# Nanobody variants against a TfoX N-terminal domain-containing protein

The target was a TfoX N-terminal domain-containing protein from a Cytophagales bacterium.

Target sequence: MTSPSEVLASIAEQQPDVYKLGKTFGNPCLKLVSTNKVPVMAREASIVLKLPQETINMLLKEEGNRMYIPMTGKPMKEWLEVPDTYAHRWEALIGEATAFIQTS

Starting nanobody, numbered sequentially along the chain: QVQLQESGGGLVQPGGSLRLSCAASGFTDSIFAMGWFRQAPGKEREFVAASLSFGTLKNYADSVKGRFTISTDNAKNTVYLQMNSLNSGDTAVYYCAAMRFFSGNLPTEEKYNYWGQGTQVTVSS

This is the structural model for those sequences.
């Protein structure tokens, strides 16, 4: 199974005009070449994506998806953690997150 | 092998409604967006509507806004087009299309990697 960080690296290689690899709080992430904004970061067995609340609410109905909770203990608004049980969806979700942050 | 299969076309009276469906099969990877284009006899193919797979962004051609509604079922890799208040200008072959990779421009035909064979919609006048 390809790790979350390897998925991000593959996406950056496939679309170097859109994404570059980076780090945020020590986690591998993608940054948009155009704005330097971060749509997604990788954890050990999950990705964390910035998505609109409607999309998050729909995805939270599925077992295993959860709001991202950083060390502060409070869930971050608009950030959803998606485990590797849904890895087949990660590439499309990263595209959704990218579209979202480009319009915010 | 990737296939897009349209259904739901047919003959309808002016003012009527049709619902088109398009299912994608043969993919091992996810699809970023799906949409619809149409081509009337003697005209160039034109954009109708598209949606990201999880619905975060939708785009409609001006000629169909308010009358057509696009929706998606990501679990089935399927896109739907509800067409209401149909008129003779809507008569065309409707093509389903799928976009594999992120693009900031959903109406751009050249960004769509996979295409269906088309389904005829005829609005009798």
């Amino acid at each position: 199974m390809t790790s979350p960080s390897e998925v991000l690296a593959s996406i950056a290689e496939q679309q170097p005009d859109v994404y570059k690899l980076g780090k945020t709080f020590g986690n591998p992430c993608l940054k948009l070449v155009s704005t330097n904004k971060v749509p997604v970061m990788a954890r050990e067995a999950s990705i964390v994506l910035k998505l609109p609340q409607e999309t998050i609410n729909m995805l939270l109905k599925e077992e295993g998806n959860r709001m991202y909770i950083p060390m502060t203990g409070k869930p971050m608004k608009e950030w959803l953690e998606v485990p590797d049980t849904y890895a087949h969806r990660w590439e499309a979700l990263i595209g959704e997150a990218t579209a979202f942050i480009q319009t915010s | 092998q990737v296939q897009l299969q349209e259904s739901g076309g047919g003959l309808v009276q002016p003012g009527g409604s049709l619902r088109l469906s398009c299912a994608a099969s043969g993919f091992t990877d996810s699809i970023f967006a799906m949409g619809w284009f149409r081509q009337a006899p003697g005209k160039e193919r034109e954009f109708v509507a598209a949606s990201l797979s999880f619905g975060t962004l939708k785009n409609y051609a001006d000629s169909v806004k308010g009358r057509f509604t696009i929706s998606t079922d990501n679990a089935k890799n399927t896109v739907y087009l509800q067409m209401n208040s149909l008129n003779s200008g809507d008569t065309a072959v409707y093509y389903c299309a799928a976009m594999r990779f992120f693009s900031g421009n959903l109406p751009t035909e050249e960004k769509y990697n996979y295409w269906g064979q088309g389904t005829q919609v005829t609005v009798s006048s």

Every structure and binding outcome here was predicted by computation, and none was measured.

## The CDR3 and CDR2 contacts

Scoring F102K suggested poorer binding than the starting template. In CDR3, Phe102 had rested against the target's Val18, Gly95, Thr98, Ala99 and Gln102, with a backbone hydrogen bond to Gln15. Lysine only grazed Gln15 and Thr98, and binder Arg100 lost its salt bridge to target Glu91. A flexible, charged chain was probably a poor substitute for a ring on this largely nonpolar patch.

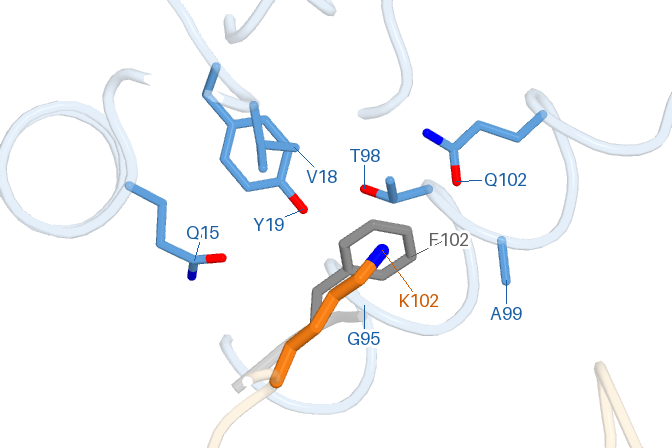
F102K near target Gln15, Val18, Gly95 and Thr98, with the old side chain gray, the new one orange and target residues blue. In every panel, a dashed line is a polar contact in that particular model; the text counts only contacts that most of the models share.

When T56R and F101S were introduced together, predicted binding weakened sharply. Thr56 in CDR2 had lain against target Pro52 and hydrogen-bonded to Thr55 and Glu96, while Phe101 in CDR3 had touched target Gln14. No reliable complex emerged, and the loss could not be assigned to either mutation.

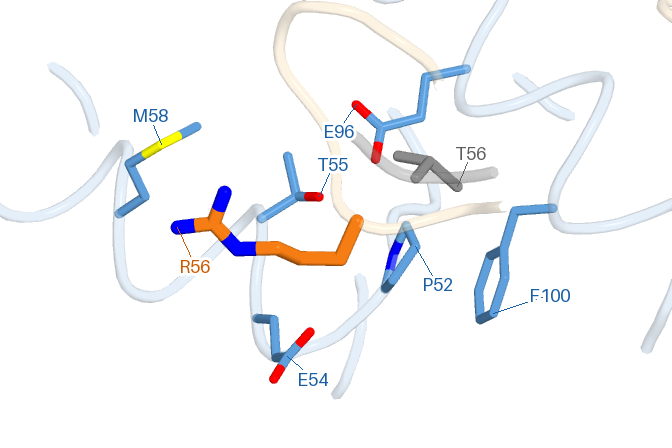
T56R beside target Pro52, Thr55 and Glu96.

Next came L52I, which greatly worsened predicted binding. Isoleucine still met target Glu96, as leucine had, but binder Ser53 lost its backbone hydrogen bond to that residue. Binder Phe54 also left target Leu59 and Arg89 while gaining contact with Thr55. Branching next to the backbone may have displaced CDR2.

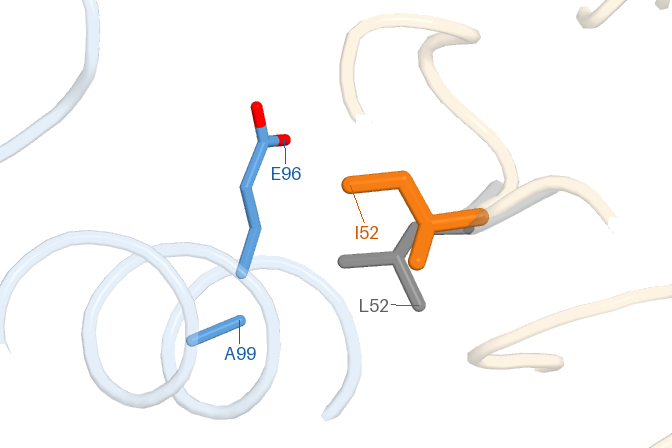
L52I beside target Glu96 and Ala99.

In the L52V variant, the binder's modelled hold was weaker. Valine also kept the Glu96 contact, but binder Thr56 lost its hydrogen bond to target Thr55. Both beta-branched replacements had disturbed nearby bonds, suggesting that leucine's shape helped position the loop.

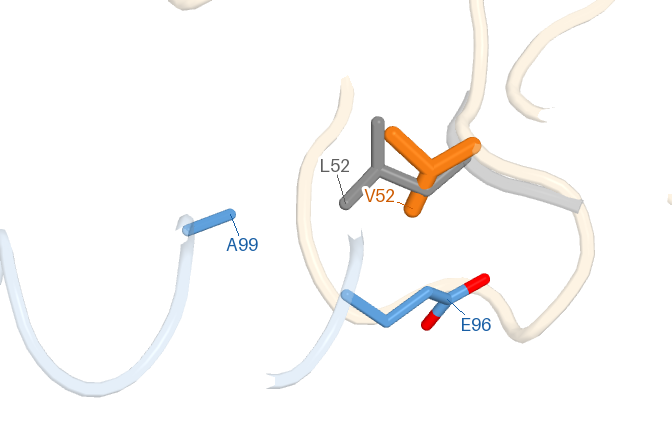
L52V beside target Glu96 and Ala99.

## Across the three loops

F32N with L52Q, spanning CDR1 and CDR2, weakened predicted binding severely. Phe32 had leaned on target Gly95 and Leu52 on Glu96, neighbors in one helix. With both hydrophobic side chains replaced by amides, the nanobody could not be placed with confidence, and their separate effects remained unknown.

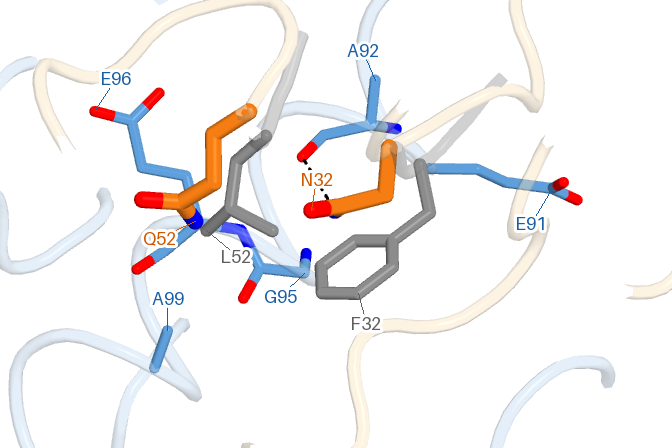
F32N and L52Q near target Ala92, Gly95 and Glu96.

Scoring G55R with R100W suggested much poorer binding. Gly55 in CDR2 had only brushed target Glu96, whereas Arg100 in CDR3 had paired with Glu91. No dependable binding arrangement was found. Losing glycine's backbone freedom or losing the salt bridge could each have contributed.

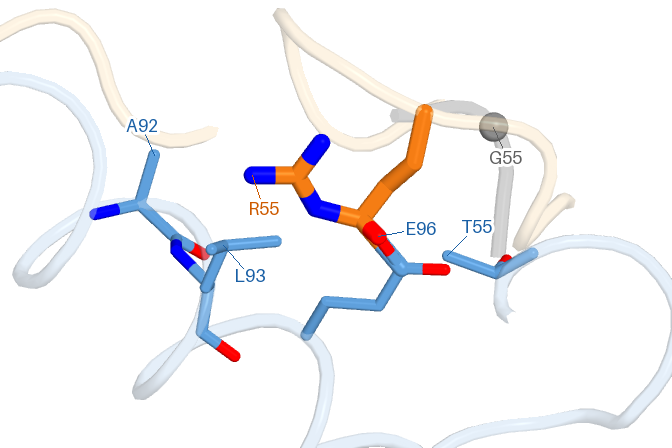
G55R near target Thr55, Leu93 and Glu96.

With S30N introduced into CDR1, binding was expected to weaken. Ser30 had sat against target Ala92 and hydrogen-bonded to its backbone. Asparagine lay against Glu91 instead, and binder Arg100 lost its salt bridge there. The amide apparently could not reproduce the hydroxyl's bond and may have disturbed the charge pair.

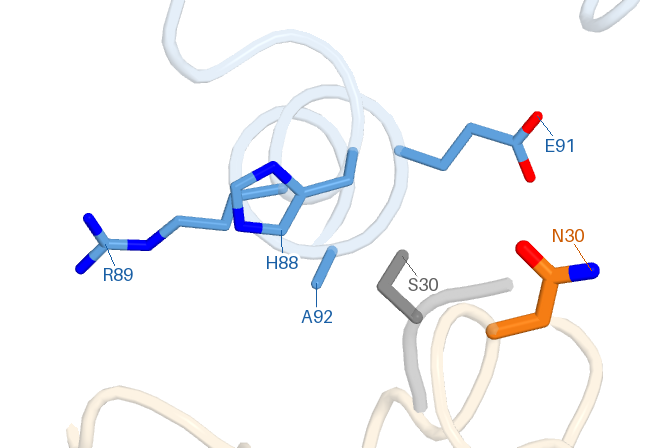
S30N beside target Glu91 and Ala92.

Then came F102I, which worsened predicted binding. Isoleucine kept the backbone bond to target Gln15 and the Gly95 contact, but exchanged Val18, Thr98, Ala99 and Gln102 for Tyr19, Ile94 and packing on Gln15. The salt bridge from binder Arg100 disappeared too. Hydrophobicity alone seemed insufficient without the ring's broad, flat face.

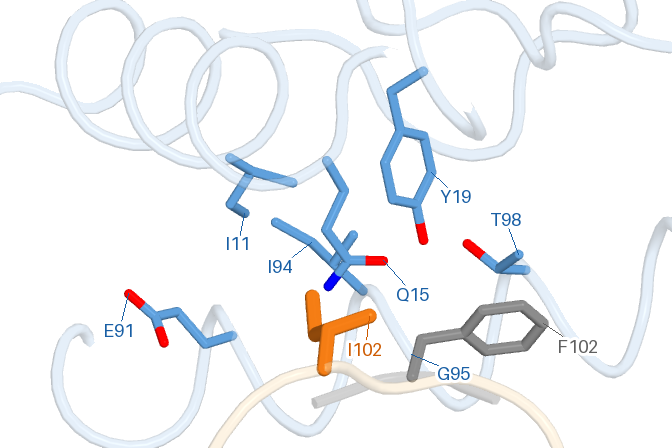
F102I among target Gln15, Tyr19, Ile94 and Gly95.

## CDR1 beside the target's Glu91 and Ala92

In the D29R and F32S double variant, the modelled hold was stronger, and it became the template. Asp29 had made no stable contact, whereas arginine formed a salt bridge with target Glu91. Ser32 gave up the ring's packing on Gly95 and only skimmed Glu91, Ala92 and Glu96. Binder Phe101 gained contact with Glu91, while Phe102 left Val18. The new charge pair, the reduced bulk or both could have helped.

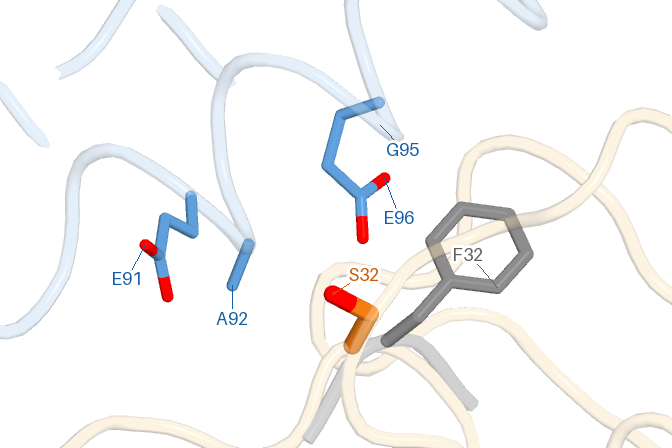
F32S near target Glu91, Ala92, Gly95 and Glu96.

S32K, on this new template, weakened predicted binding drastically. Unlike the lightly touching serine, lysine pressed against target Glu91 and Ala92 and formed a salt bridge with Glu91. However, binder Phe101 lost its contacts with Gln14 and Glu91. The long side chain may have displaced CDR3, costing more than the charge pair returned.

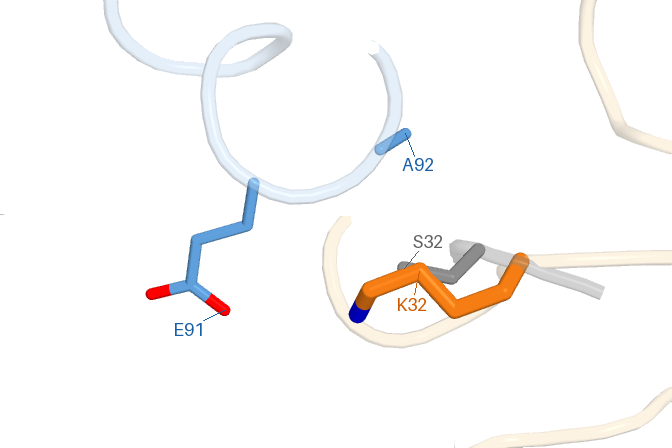
S32K beside target Glu91 and Ala92.

Scoring R29E suggested essentially unchanged binding, and the template kept arginine. Glutamate lost the salt bridge to target Glu91 and found no lasting contact. That bridge therefore looked dispensable, pointing toward F32S as the source of the earlier gain, although F32S was never tested alone.

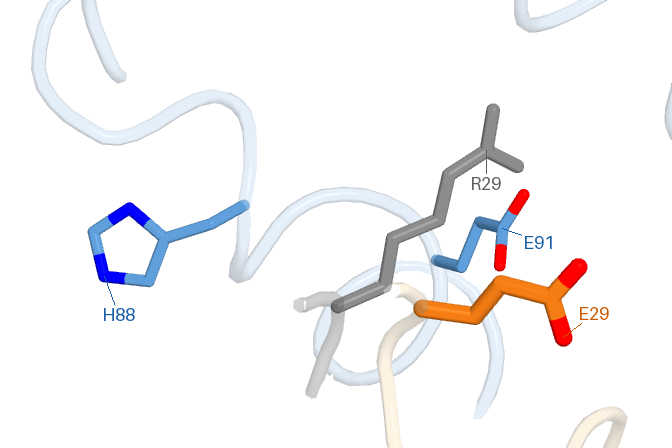
R29E near target His88 and Glu91.

When I31N and S32G were introduced together, predicted binding fell steeply. Ile31 had just reached target Ala92, and Ser32 had been similarly peripheral, so their contacts did not explain why no credible complex resulted. A change in the shape or flexibility of CDR1 was one possibility.

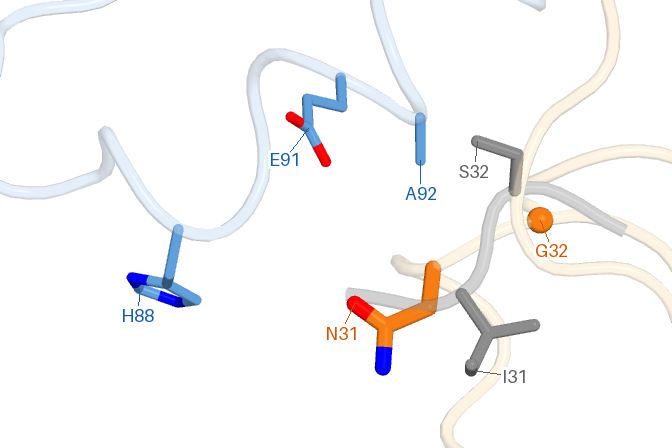
I31N and S32G near target His88, Glu91 and Ala92.

Next was I31A, which improved predicted binding and was carried into the template. Alanine, like isoleucine, only grazed target Ala92. The gains lay elsewhere: binder Arg29 settled against target His88, and binder Gly55 made a backbone hydrogen bond to Glu96. Trimming the side chain may have let the loops seat more closely.

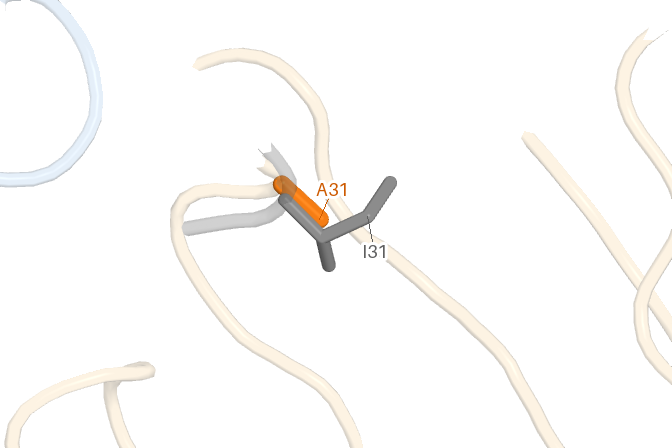
I31A, with no target residue close enough to be drawn.

## The CDR1 and CDR3 flanks

In the R29H and F102M variant, the predicted hold was weaker. Histidine preserved arginine's contact with target His88. Methionine only brushed Gln15 and Gly95, where Phe102 had covered Gly95, Thr98 and Ala99. Binder Thr56 and Leu57 also left target Ala99, though Phe54 gained Leu59 and Arg89. The result fitted the earlier losses at position 102, but neither mutation was isolated.

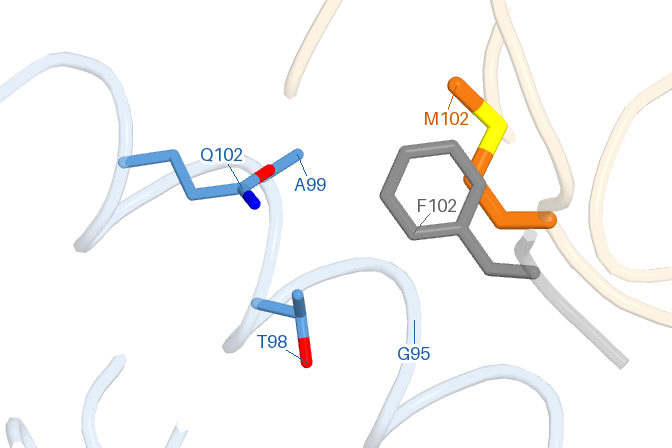
F102M near target Gly95, Thr98, Ala99 and Gln102.

S30K, in CDR1, strengthened predicted binding and joined the template. By this stage Ser30 was making a backbone-to-backbone hydrogen bond with target His88 and touching Arg89. Lysine kept both and added packing on Ala92, although binder Arg29 left His88 and Phe101 left target Ile11. With no new salt bridge, the benefit may have come from lysine's long aliphatic stem.

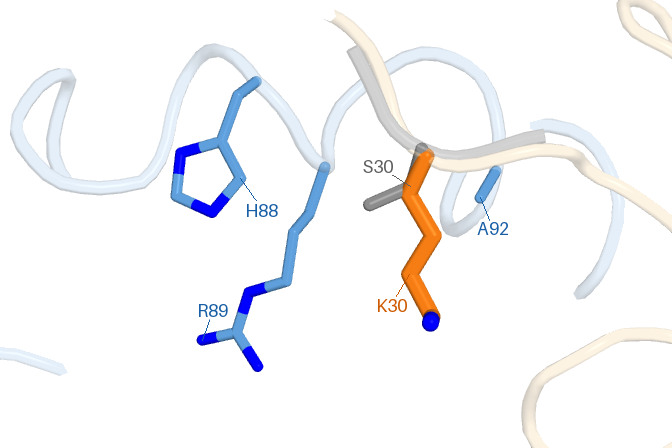
S30K beside target His88, Arg89 and Ala92.

Scoring F101M suggested about the same binding, so the template kept phenylalanine. Methionine retained the contacts with target Gln15 and Glu91 and traded Gln14 for Ile11, while binder Arg100 gained a hydrogen bond to Gln14. This position did not appear to need a ring.

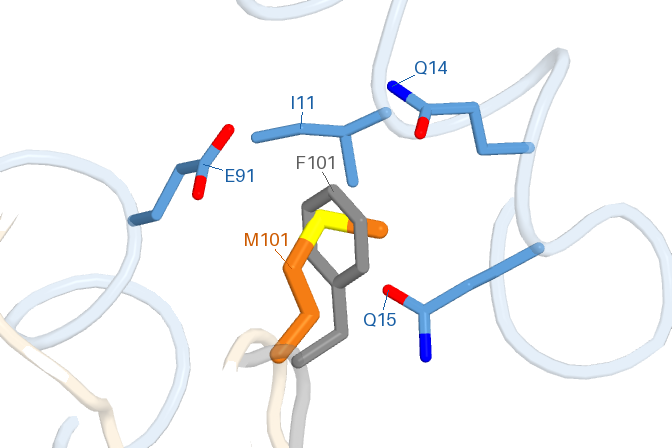
F101M among target Ile11, Gln14, Gln15 and Glu91.

## The assembled interface

The best design carried D29R, S30K, I31A and F32S, all in CDR1. It had a confidently modelled interface and was predicted to bind far better than the start.

Final sequence: QVQLQESGGGLVQPGGSLRLSCAASGFTRKASAMGWFRQAPGKEREFVAASLSFGTLKNYADSVKGRFTISTDNAKNTVYLQMNSLNSGDTAVYYCAAMRFFSGNLPTEEKYNYWGQGTQVTVSS

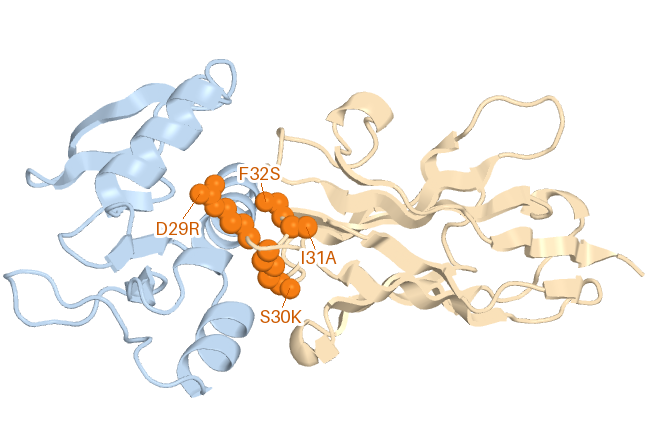
The final complex, with the target pale blue, the binder pale orange and side chains that differ from the start shown as orange spheres.

The predictions favored a binder that engaged the target's helical face from His88 to Phe100 with all three loops. CDR2 centered on target Glu96, with hydrogen bonds from the backbones of binder Ser53, Phe54 and Thr56 and from the Thr56 hydroxyl. Binder Phe54 covered the target's hydrophobic Met58, Leu59 and Leu93. Leucine was preferred at binder position 52, where beta-branched replacements fared worse.

In CDR3, the models favored phenylalanine at 102, lying over target Gly95, Thr98 and Ala99, above lysine or isoleucine. Position 101 accepted either phenylalanine or methionine. Binder Arg100 paired with target Glu91, and several poorer variants lost that bridge, though its value was never tested alone.

In CDR1, the predictions favored lysine at 30, alanine at 31 and, less certainly, serine at 32, while position 29 tolerated either charge. They argued against asparagine at 30, at least in the starting loop, and strongly against lysine at 32. Extra salt bridges to Glu91 were no guarantee of better predicted binding, and side chains that preserved the neighboring loops' contacts generally fared better.